A surface rich in valine, leucine and alanine poses a problem of fit: nonpolar side chains offer no hydrogen bonds to steer a partner, so a binder must cover them closely while satisfying the polar groups nearby. Here that surface belongs to a NUDIX hydrolase from Thermoproteota, and the partner is a 75-residue minibinder. All structures are computed, and each gain or loss in binding is a prediction that no experiment has checked.

Target sequence: MEVKVLGERTTCKGIRYSLKALTIEVDGRRFEREVLTHPGAVAILPFLDGDTVVLLRQWRPGCQCWLIEVPAGTMEPGETPDETARRELEEETGYTAERLYKVGEIYPTPGTSTEAIHLYIAEGLKEGKAHPEEDELIEVIRVPLRKAVEMVVNGEIRDAKTVALLLLAWTGKHAVG

Starting binder: RRSYFGLDPSDEDDRIVLALIVYFAAYRASGGSMSEEQKEEFIEIGERFLEKNRDNPKYAYFNELLRRIIAILRQ

Here is the predicted structure of the unmutated complex.
């Protein structure tokens, strides 16, 4: 079975996102699928000191709820994922990092959007010059990794990119030695 | 250099770890609305992984996590 994307057209253009109809052909048959376009995002798991991670408690309009998340943000035009990760880390937490490296990539909603989230670890945190905006909808919290993983297991942390980063970080902290 | 993703995609067991983590992240994001078929698939793959790897120190942290996840999905 071979799938071909023959073309696309914009069906609705919002403030930040566009809805497109893709024309798809499978074994000579054609049909359309709707996809929300997204410029891409980063998510960063920052390690403050060994085993302590920096997370945000943040109100999200998509679920209209408070979530515990890693720092994250949408790529701006012309930015690379690395540039976005450094900018978003400082903007949301006030920290800069000596080491910031990509550890993976996920598609949170591949059936409905083009969003890719580039996953990062940040280490060697230092106080930066940028201040996080005073925003009653965001609180910076500091949590031991083991506790954060417990919160994932117990359902207290349920944001997909945050779960992925925390569980991967936990897995990579192998028991050697 | 510490690598929190020191998993090798060419390694079968590392691929299973990656898949199970992504699967569970989706489960949490959906508010626990994974189908019974999806839960059964996760548990089957997870138990086979544990049977093979329960004494492998590379996966000690993951195995601890995986046992707890399986218990949750069985509820």
């Amino acid at each position: 079975m071979e799938v071909k994307v023959l073309g696309e057209r914009t069906t609705c253009k919002g403030i930040r996102y566009s809805l497109k109809a893709l024309t798809i052909e499978v074994d000579g048959r054609r049909f359309e699928r709707e996809v929300l376009t997204h410029p891409g995002a980063v998510a960063i798991l920052p390690f403050l000191d060994g085993d302590t991670v920096v997370l945000l408690r943040q109100w999200r309009p998509g679920c209209q709820c408070w979530l515990i998340e890693v720092p994250a943000g949408t790529m701006e035009p012309g930015e690379t994922p690395d540039e976005t990760a450094r900018r978003e880390l400082e903007e949301e937490t006030g920290y800069t990092a000596e080491r910031l490296y990509k550890v993976g990539e996920i598609y949170p909603t591949p059936g409905t959007s083009t969003e890719a989230i580039h996953l990062y670890i940040a280490e060697g945190l230092k106080e930066g010059k940028a201040h996080p905006e005073e925003d009653e909808l965001i609180e910076v919290i500091r949590v031991p990794l083991r506790k954060a993983v417990e919160m994932v297991v117990n359902g207290e942390i349920r944001d997909a990119k945050t779960v992925a980063l925390l569980l991967l970080a936990w897995t990579g902290k192998h028991a050697v030695g | 250099r510490r690598s929190y993703f020191g998993l090798d995609p060419s390694d079968e067991d590392d691929r299973i770890v990656l898949a199970l983590i992504v699967y569970f992240a989706a489960y949490r994001a959906s508010g626990g609305s994974m189908s019974e078929e999806q839960k059964e698939e996760f548990i089957e793959i997870g138990e086979r992984f544990l049977e093979k790897n329960r004494d492998n120190p590379k996966y000690a942290y993951f195995n601890e996590l995986l046992r707890r996840i399986i218990a949750i999905l069985r509820q």

The binder's first helix lies against target residues A160, V163, A164, L167 and L168. Its third helix meets R146, V153, W170 and T171, and its N-terminal loop reaches V103. Replacements are always in the binder, and any residue numbered above 75 is the target's. Each mutant is made from the best design so far, the incumbent, and compared with it.

The first mutant is K58->Y + F62->Y. Binder K58 grazes target T171 and H174, while F62 rests on T171. Predicted binding is much weaker, and the modelled complex has no reliable arrangement. The hydroxyl added at 62 may be hard to accommodate, though the new ring at 58 could also be responsible.

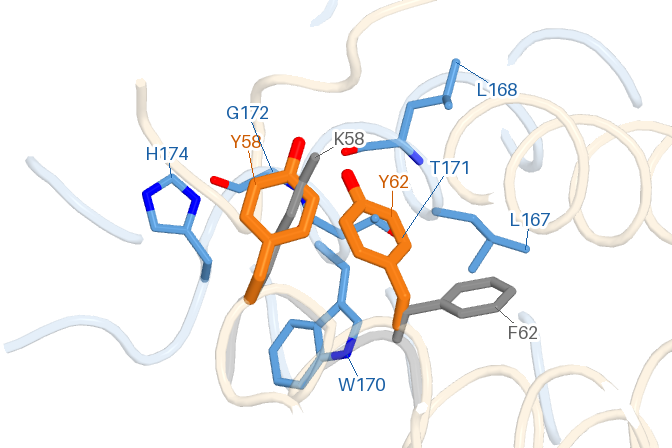
F62->Y + K58->Y laid onto the earlier design's pose near target W170, T171 and H174, with old side chains gray, new ones orange and target residues blue. These views use one predicted model apiece and draw its polar contacts as dashes; the text follows the consensus of the predictions, so the two can differ.

In R28->S + I72->V, two side chains shrink. R28, in the first helix, hydrogen-bonds to the backbone of target V152 and V153 and lies against G155, R158 and V163; I72, in the third, touches V153. Predicted binding is stronger, and this mutant becomes the incumbent. S28 keeps only R158, V72 just brushes V153, and binder R68 loses its hold on V153. These thinner contacts do not explain the gain.

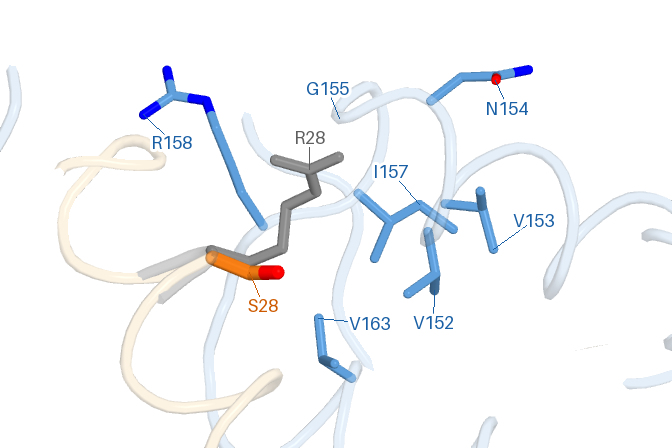
R28->S beside target V152, V153, R158 and V163.

Next comes L18->F + S28->T + L65->K + V72->R. L18 and V72 skim target L168 and V153 respectively, S28 meets R158, and L65 sits against L167 and W170. The prediction is far weaker binding, with no dependable pose. A plausible cost is lysine's charge in the nonpolar place that L65 fills.

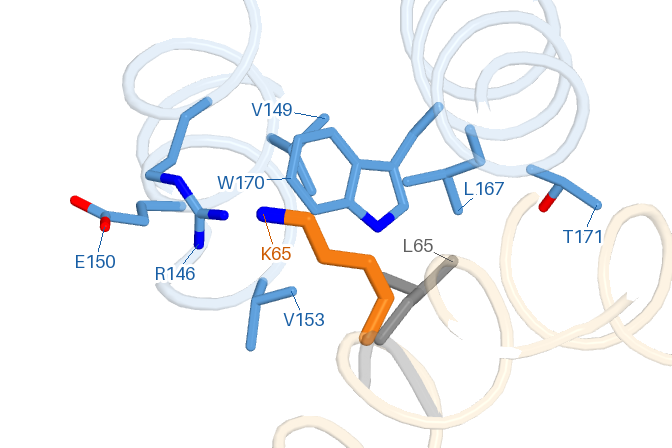
L65->K laid onto the earlier design's pose, near target V153, L167 and W170.

A25->R + F62->E replaces an alanine that nestles against target V163 and A164, along with the ring on T171. Predicted binding weakens sharply, and the binder cannot be placed with confidence. Both replacements bring charge to nonpolar contacts, where shedding water is probably expensive.

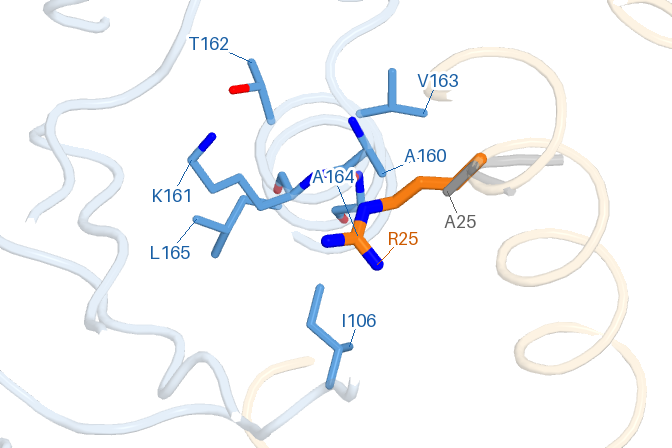
A25->R laid onto the earlier design's pose, facing target A160, V163 and A164.

With I21->A + A25->I + K58->I + R68->A, bulk moves along the first helix. I21 covers target L167 and L168, A25 meets V163 and A164, K58 now lies against H174, and R68 grazes V153. Much weaker binding is predicted, without a settled pose. Alanine may leave a gap at 21 while isoleucine crowds 25, so even uncharged replacements could spoil the fit.

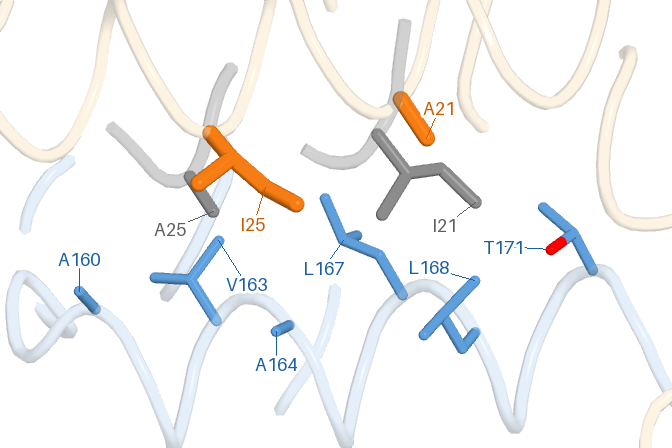
A25->I + I21->A opposite target V163, A164, L167 and L168.

L7->F + S28->E alters a loop leucine in light contact with target L168 and T171, and the serine beside R158. Predicted binding is far weaker. F7 leans on T171, and E28 touches V163 instead of R158. Glutamate might be expected to pair with that arginine, but no salt bridge forms, which may leave its charge poorly compensated.

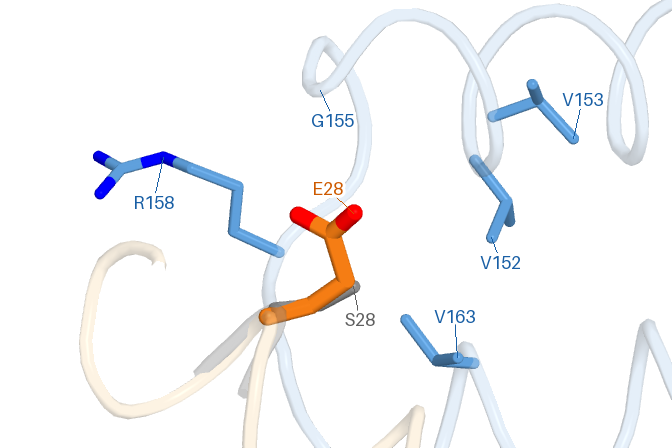
S28->E near target V153, R158 and V163.

The mutant Y4->N + L7->V + Y61->R + F62->Q spans loop and third helix. In the incumbent, Y4 makes a backbone-to-backbone hydrogen bond with target V103 and touches G104 and L168, with L7 lightly engaged nearby. Y61 hydrogen-bonds through its backbone to W170 and lies against W170, K173 and H174, while F62 covers T171. Predicted binding is much weaker, and no trustworthy pose emerges. Giving up several aromatic rings together probably removes too much nonpolar surface.

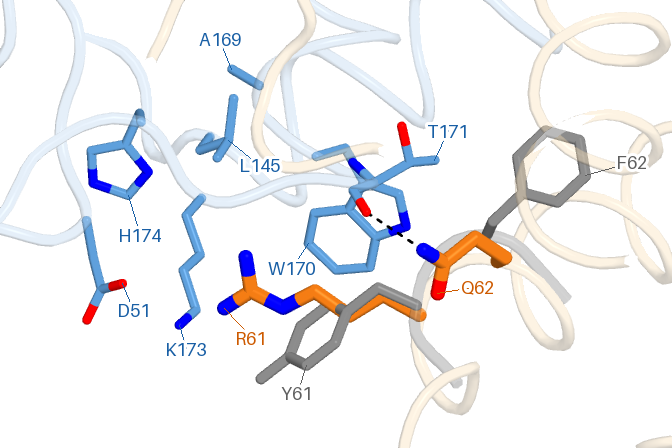
Y61->R + F62->Q near target W170, T171, K173 and H174.

Y61->L + E64->M changes that same tyrosine and the glutamate that forms a salt bridge with target R146. The result is weaker predicted binding. L61 keeps the backbone bond and contact with W170 but no longer reaches K173 or H174, and M64 finds no steady partner. Either the shorter reach or the missing charge pair could account for it.

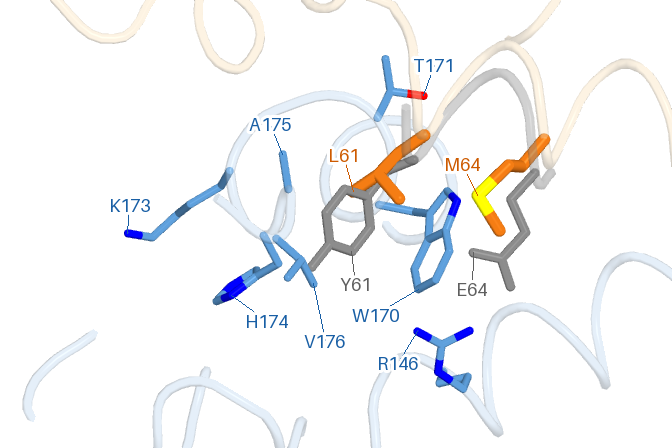
Y61->L + E64->M near target R146, W170, K173 and H174.

In Y4->F + K58->H, the loop tyrosine bonded to the backbone of target V103 loses its hydroxyl, and the lysine against H174 becomes a short ring. Binding is predicted to be weaker. F4 touches V103 but gives up the backbone bond, G104 and L168, and H58 only grazes H174. Since the lost bond does not use the hydroxyl, the loop has presumably shifted.

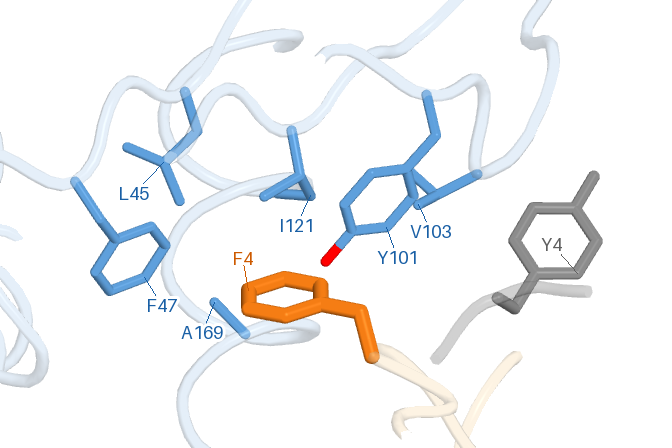
Y4->F near target Y101, V103 and I121, with the old binder laid onto the new pose.

Y4->F + I21->L + A29->S + F62->M is chemically conservative throughout. The original residues meet target V103, the L167 and L168 pair, A160 and T171, respectively. Predicted binding is far weaker, and the pose is uncertain. Several small changes of shape may add up, since even leucine and isoleucine branch at different carbons.

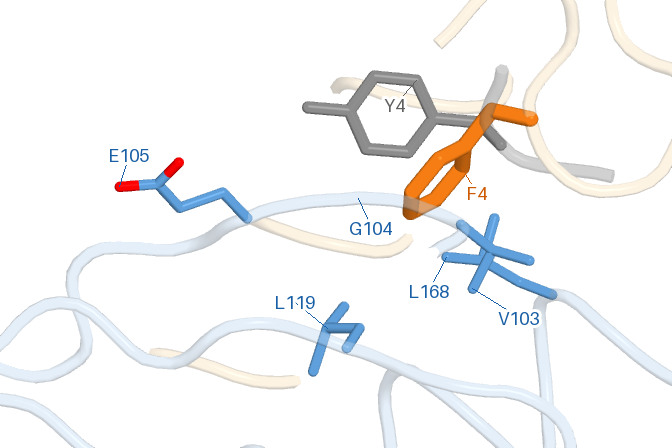
Y4->F beside target V103, G104 and L168.

L7->K + A25->K + Y61->H + I69->M replaces light contacts at 7 (target L168 and T171) and 69 (V153), the alanine against V163 and A164, and the tyrosine on W170. The model gives much weaker binding and no reliable placement. Lysine at 25 is a likely culprit, being both long and charged where a methyl group sits.

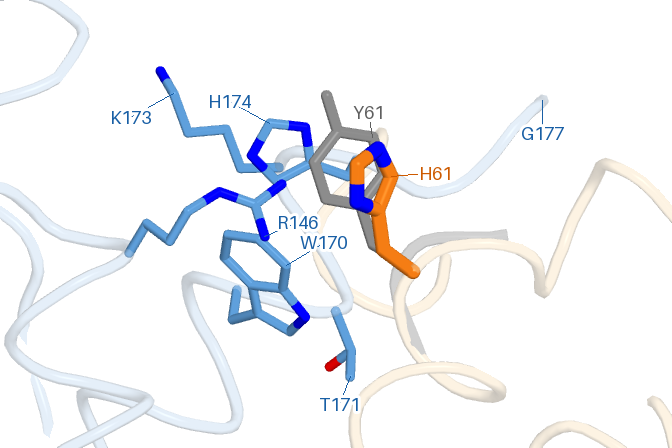
Y61->H near target W170, K173 and H174.

A related mutant, L7->K + A25->M + Y61->R + R68->E, revisits the contacts at 7, 25 and 61 and reverses the charge that grazes target V153. Again predicted binding is far weaker, with the pose unresolved. Methionine is neutral, so if position 25 is responsible, size is the likelier problem. The accompanying replacements prevent a firm assignment.

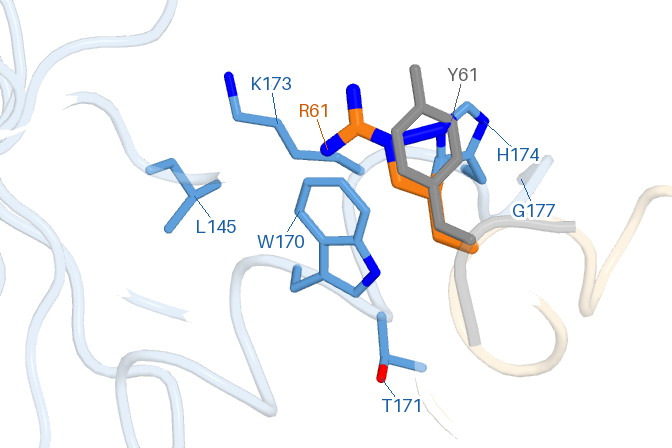
Y61->R near target W170, T171, K173 and H174.

Y61->Q + E64->D puts an amide in place of the ring on target W170, K173 and H174, and shortens the acid paired with R146. Predicted binding comes out weaker. Q61 keeps the backbone bond, adds a hydrogen bond to the backbone of W170 and touches A175, but leaves K173 and H174. D64 merely skims W170. Aspartate retains the charge yet seems too short for the salt bridge.

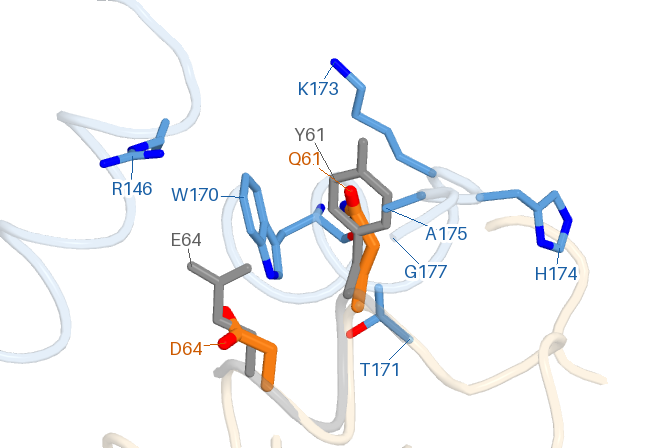
Y61->Q + E64->D near target R146, W170, H174 and A175.

Y61->I + L65->I changes two residues that flank target W170, with L65 also touching L167. Much weaker binding is the prediction, and no pose is convincing. Isoleucine branches close to the backbone, which suits a helix less well and may keep it from reaching the same surfaces.

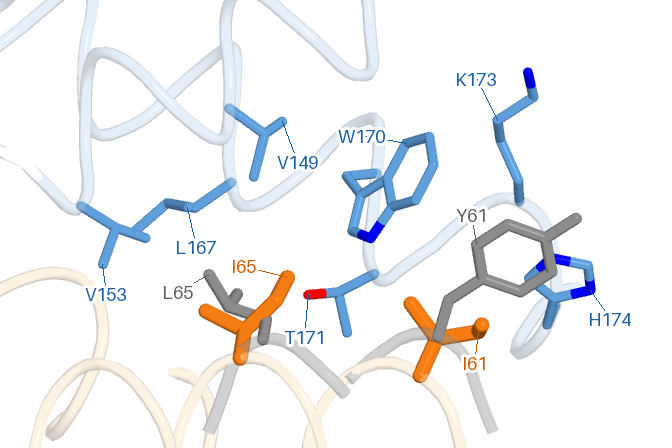
L65->I + Y61->I near target L167, W170 and H174.

In A25->F + K58->F + L65->G + I69->L, the outgoing residues meet target V163 and A164, H174, L167 and W170, and, faintly, V153. Predicted binding is far weaker, with no well-defined complex. Phenylalanine probably overfills position 25, while glycine strips away the side chain at 65 and may loosen the helix.

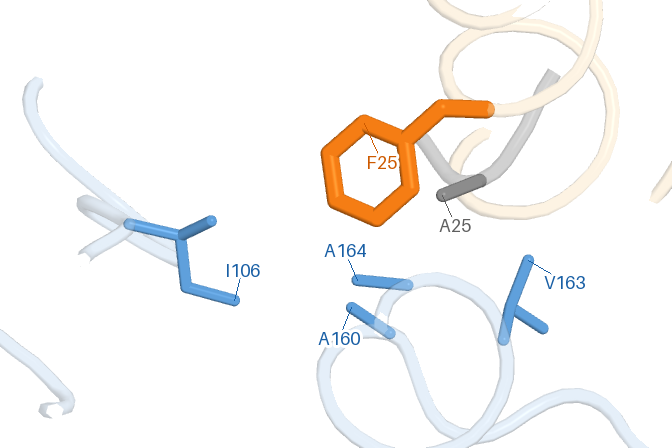
A25->F facing target I106, A160, V163 and A164.

L18->W + A26->Q + I45->V + Y61->R combines a residue that skims target L168, two with no steady target contact, and the tyrosine against W170, K173 and H174. Predicted binding is stronger, making this the new incumbent. W18 settles onto L168, Q26 hydrogen-bonds to the backbone of Y107, and V45, in the second helix, stays out of the interface. R61 keeps the backbone bond and contacts with W170 and H174, adding hydrogen bonds to H174 and the backbone of W170. In the binder's loop, Y4 trades G104 for closer contact with V103, and F5 leaves L165.

The gain plausibly comes from wider nonpolar cover and new polar partners, though no replacement is isolated. Y61->R also appears in two mutants with far weaker predicted binding, so its company matters.

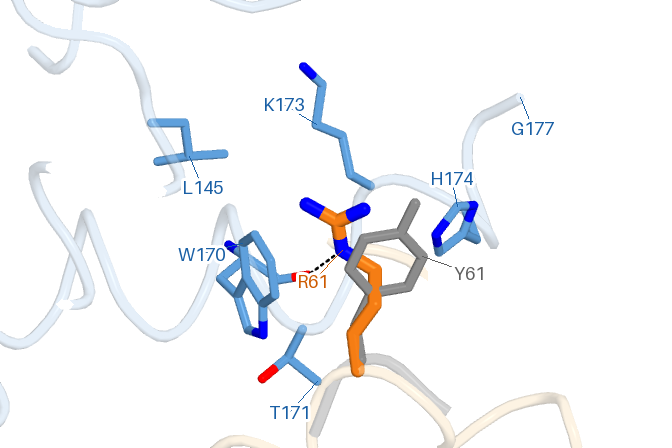
Y61->R beside target W170, K173 and H174.

S10->E + W18->H + S28->R + V72->I restores two starting residues and changes two others. S10 has no steady contact, W18 covers target L168, S28 meets R158, and V72 brushes V153. Predicted binding is about the same, so the incumbent stays. E10 finds no partner, H18 still touches L168, R28 recovers its hydrogen bonds to the backbone of V152 and V153, and I72 regains V153. Binder F5, I21 and F24 add contacts, but E64 loses its salt bridge and L65 leaves W170. Gains and losses may cancel.

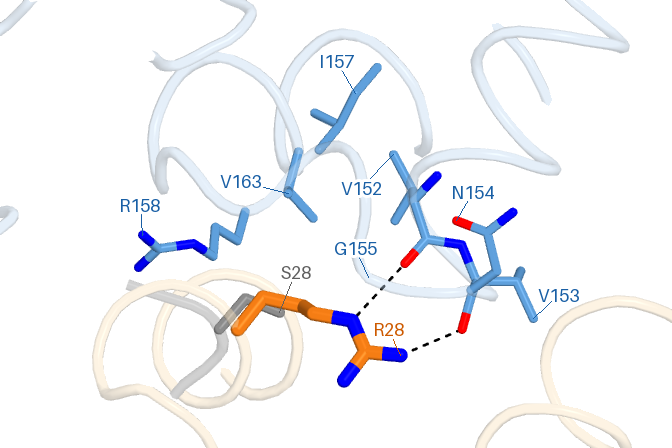
S28->R beside target V152, V153, R158 and V163.

R68->P + A71->E changes an arginine that now rests on target V153 and an alanine with no steady contact. Predicted binding is essentially unchanged, and the incumbent is kept. P68 grazes V153, and E71 makes no lasting contact. Binder F5, W18 and I21 pick up G172, I106 and A164 respectively, while Q26 loses its bond to Y107. Proline usually disturbs a helix, but this one is near the chain's end, where disruption may matter less.

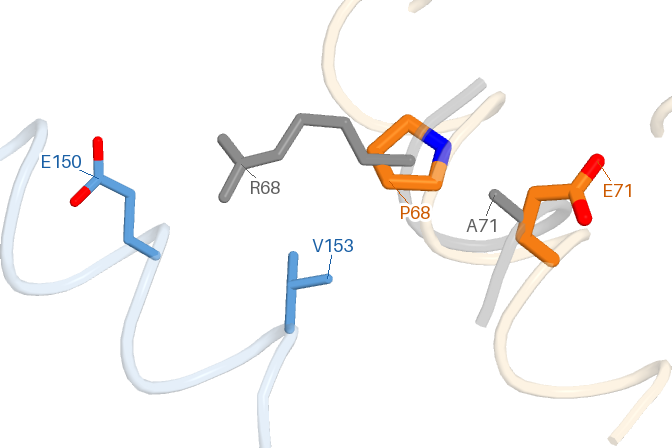
R68->P + A71->E near target E150 and V153.

The best design overall therefore carries R28->S + I72->V and L18->W + A26->Q + I45->V + Y61->R. Its predicted binding is much stronger than that of the starting binder, and its interface is modelled with confidence.

Final binder: RRSYFGLDPSDEDDRIVWALIVYFAQYSASGGSMSEEQKEEFIEVGERFLEKNRDNPKYARFNELLRRIIAVLRQ

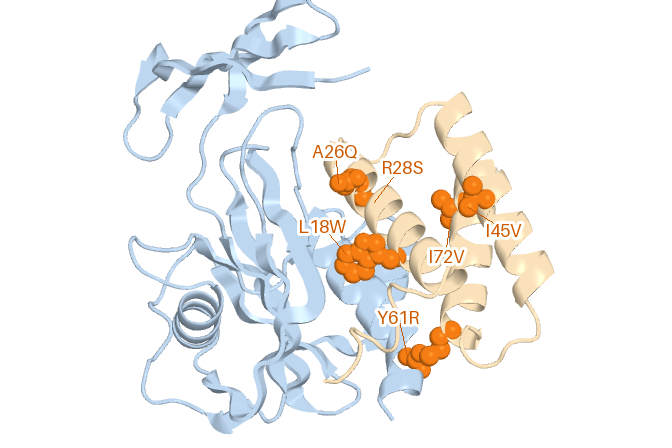
The whole final complex, with the target pale blue, the binder pale orange and side chains that differ from the start as orange spheres.

The predictions favor a closely fitted nonpolar core, with the caution that every mutant combines replacements. Binder A25 should stay small against target A160, V163 and A164. I21 covers L167 and L168, F62 covers T171, and L65 lies against L167 and W170; every mutant altering any of these core positions has far weaker predicted binding. Around them, the favored design uses aromatics: Y4 and F5 near V103, F24 on V163 and W18 on L168, where histidine also appears tolerable.

At the rim, the predictions favor polar side chains long enough to find a partner: R61 for target W170 and H174, E64 for R146 and Q26 for the backbone of Y107, although the last two bonds can lapse with little net change when other contacts form. Binder A29 bonds backbone to backbone with R158, and position 28 accommodates serine or arginine. Positions 68, 71 and 72 appear more forgiving. They argue against bulk at 25, charge or altered shape in the core, a shortened acid at 64, and a glutamate at 28 that has no partner.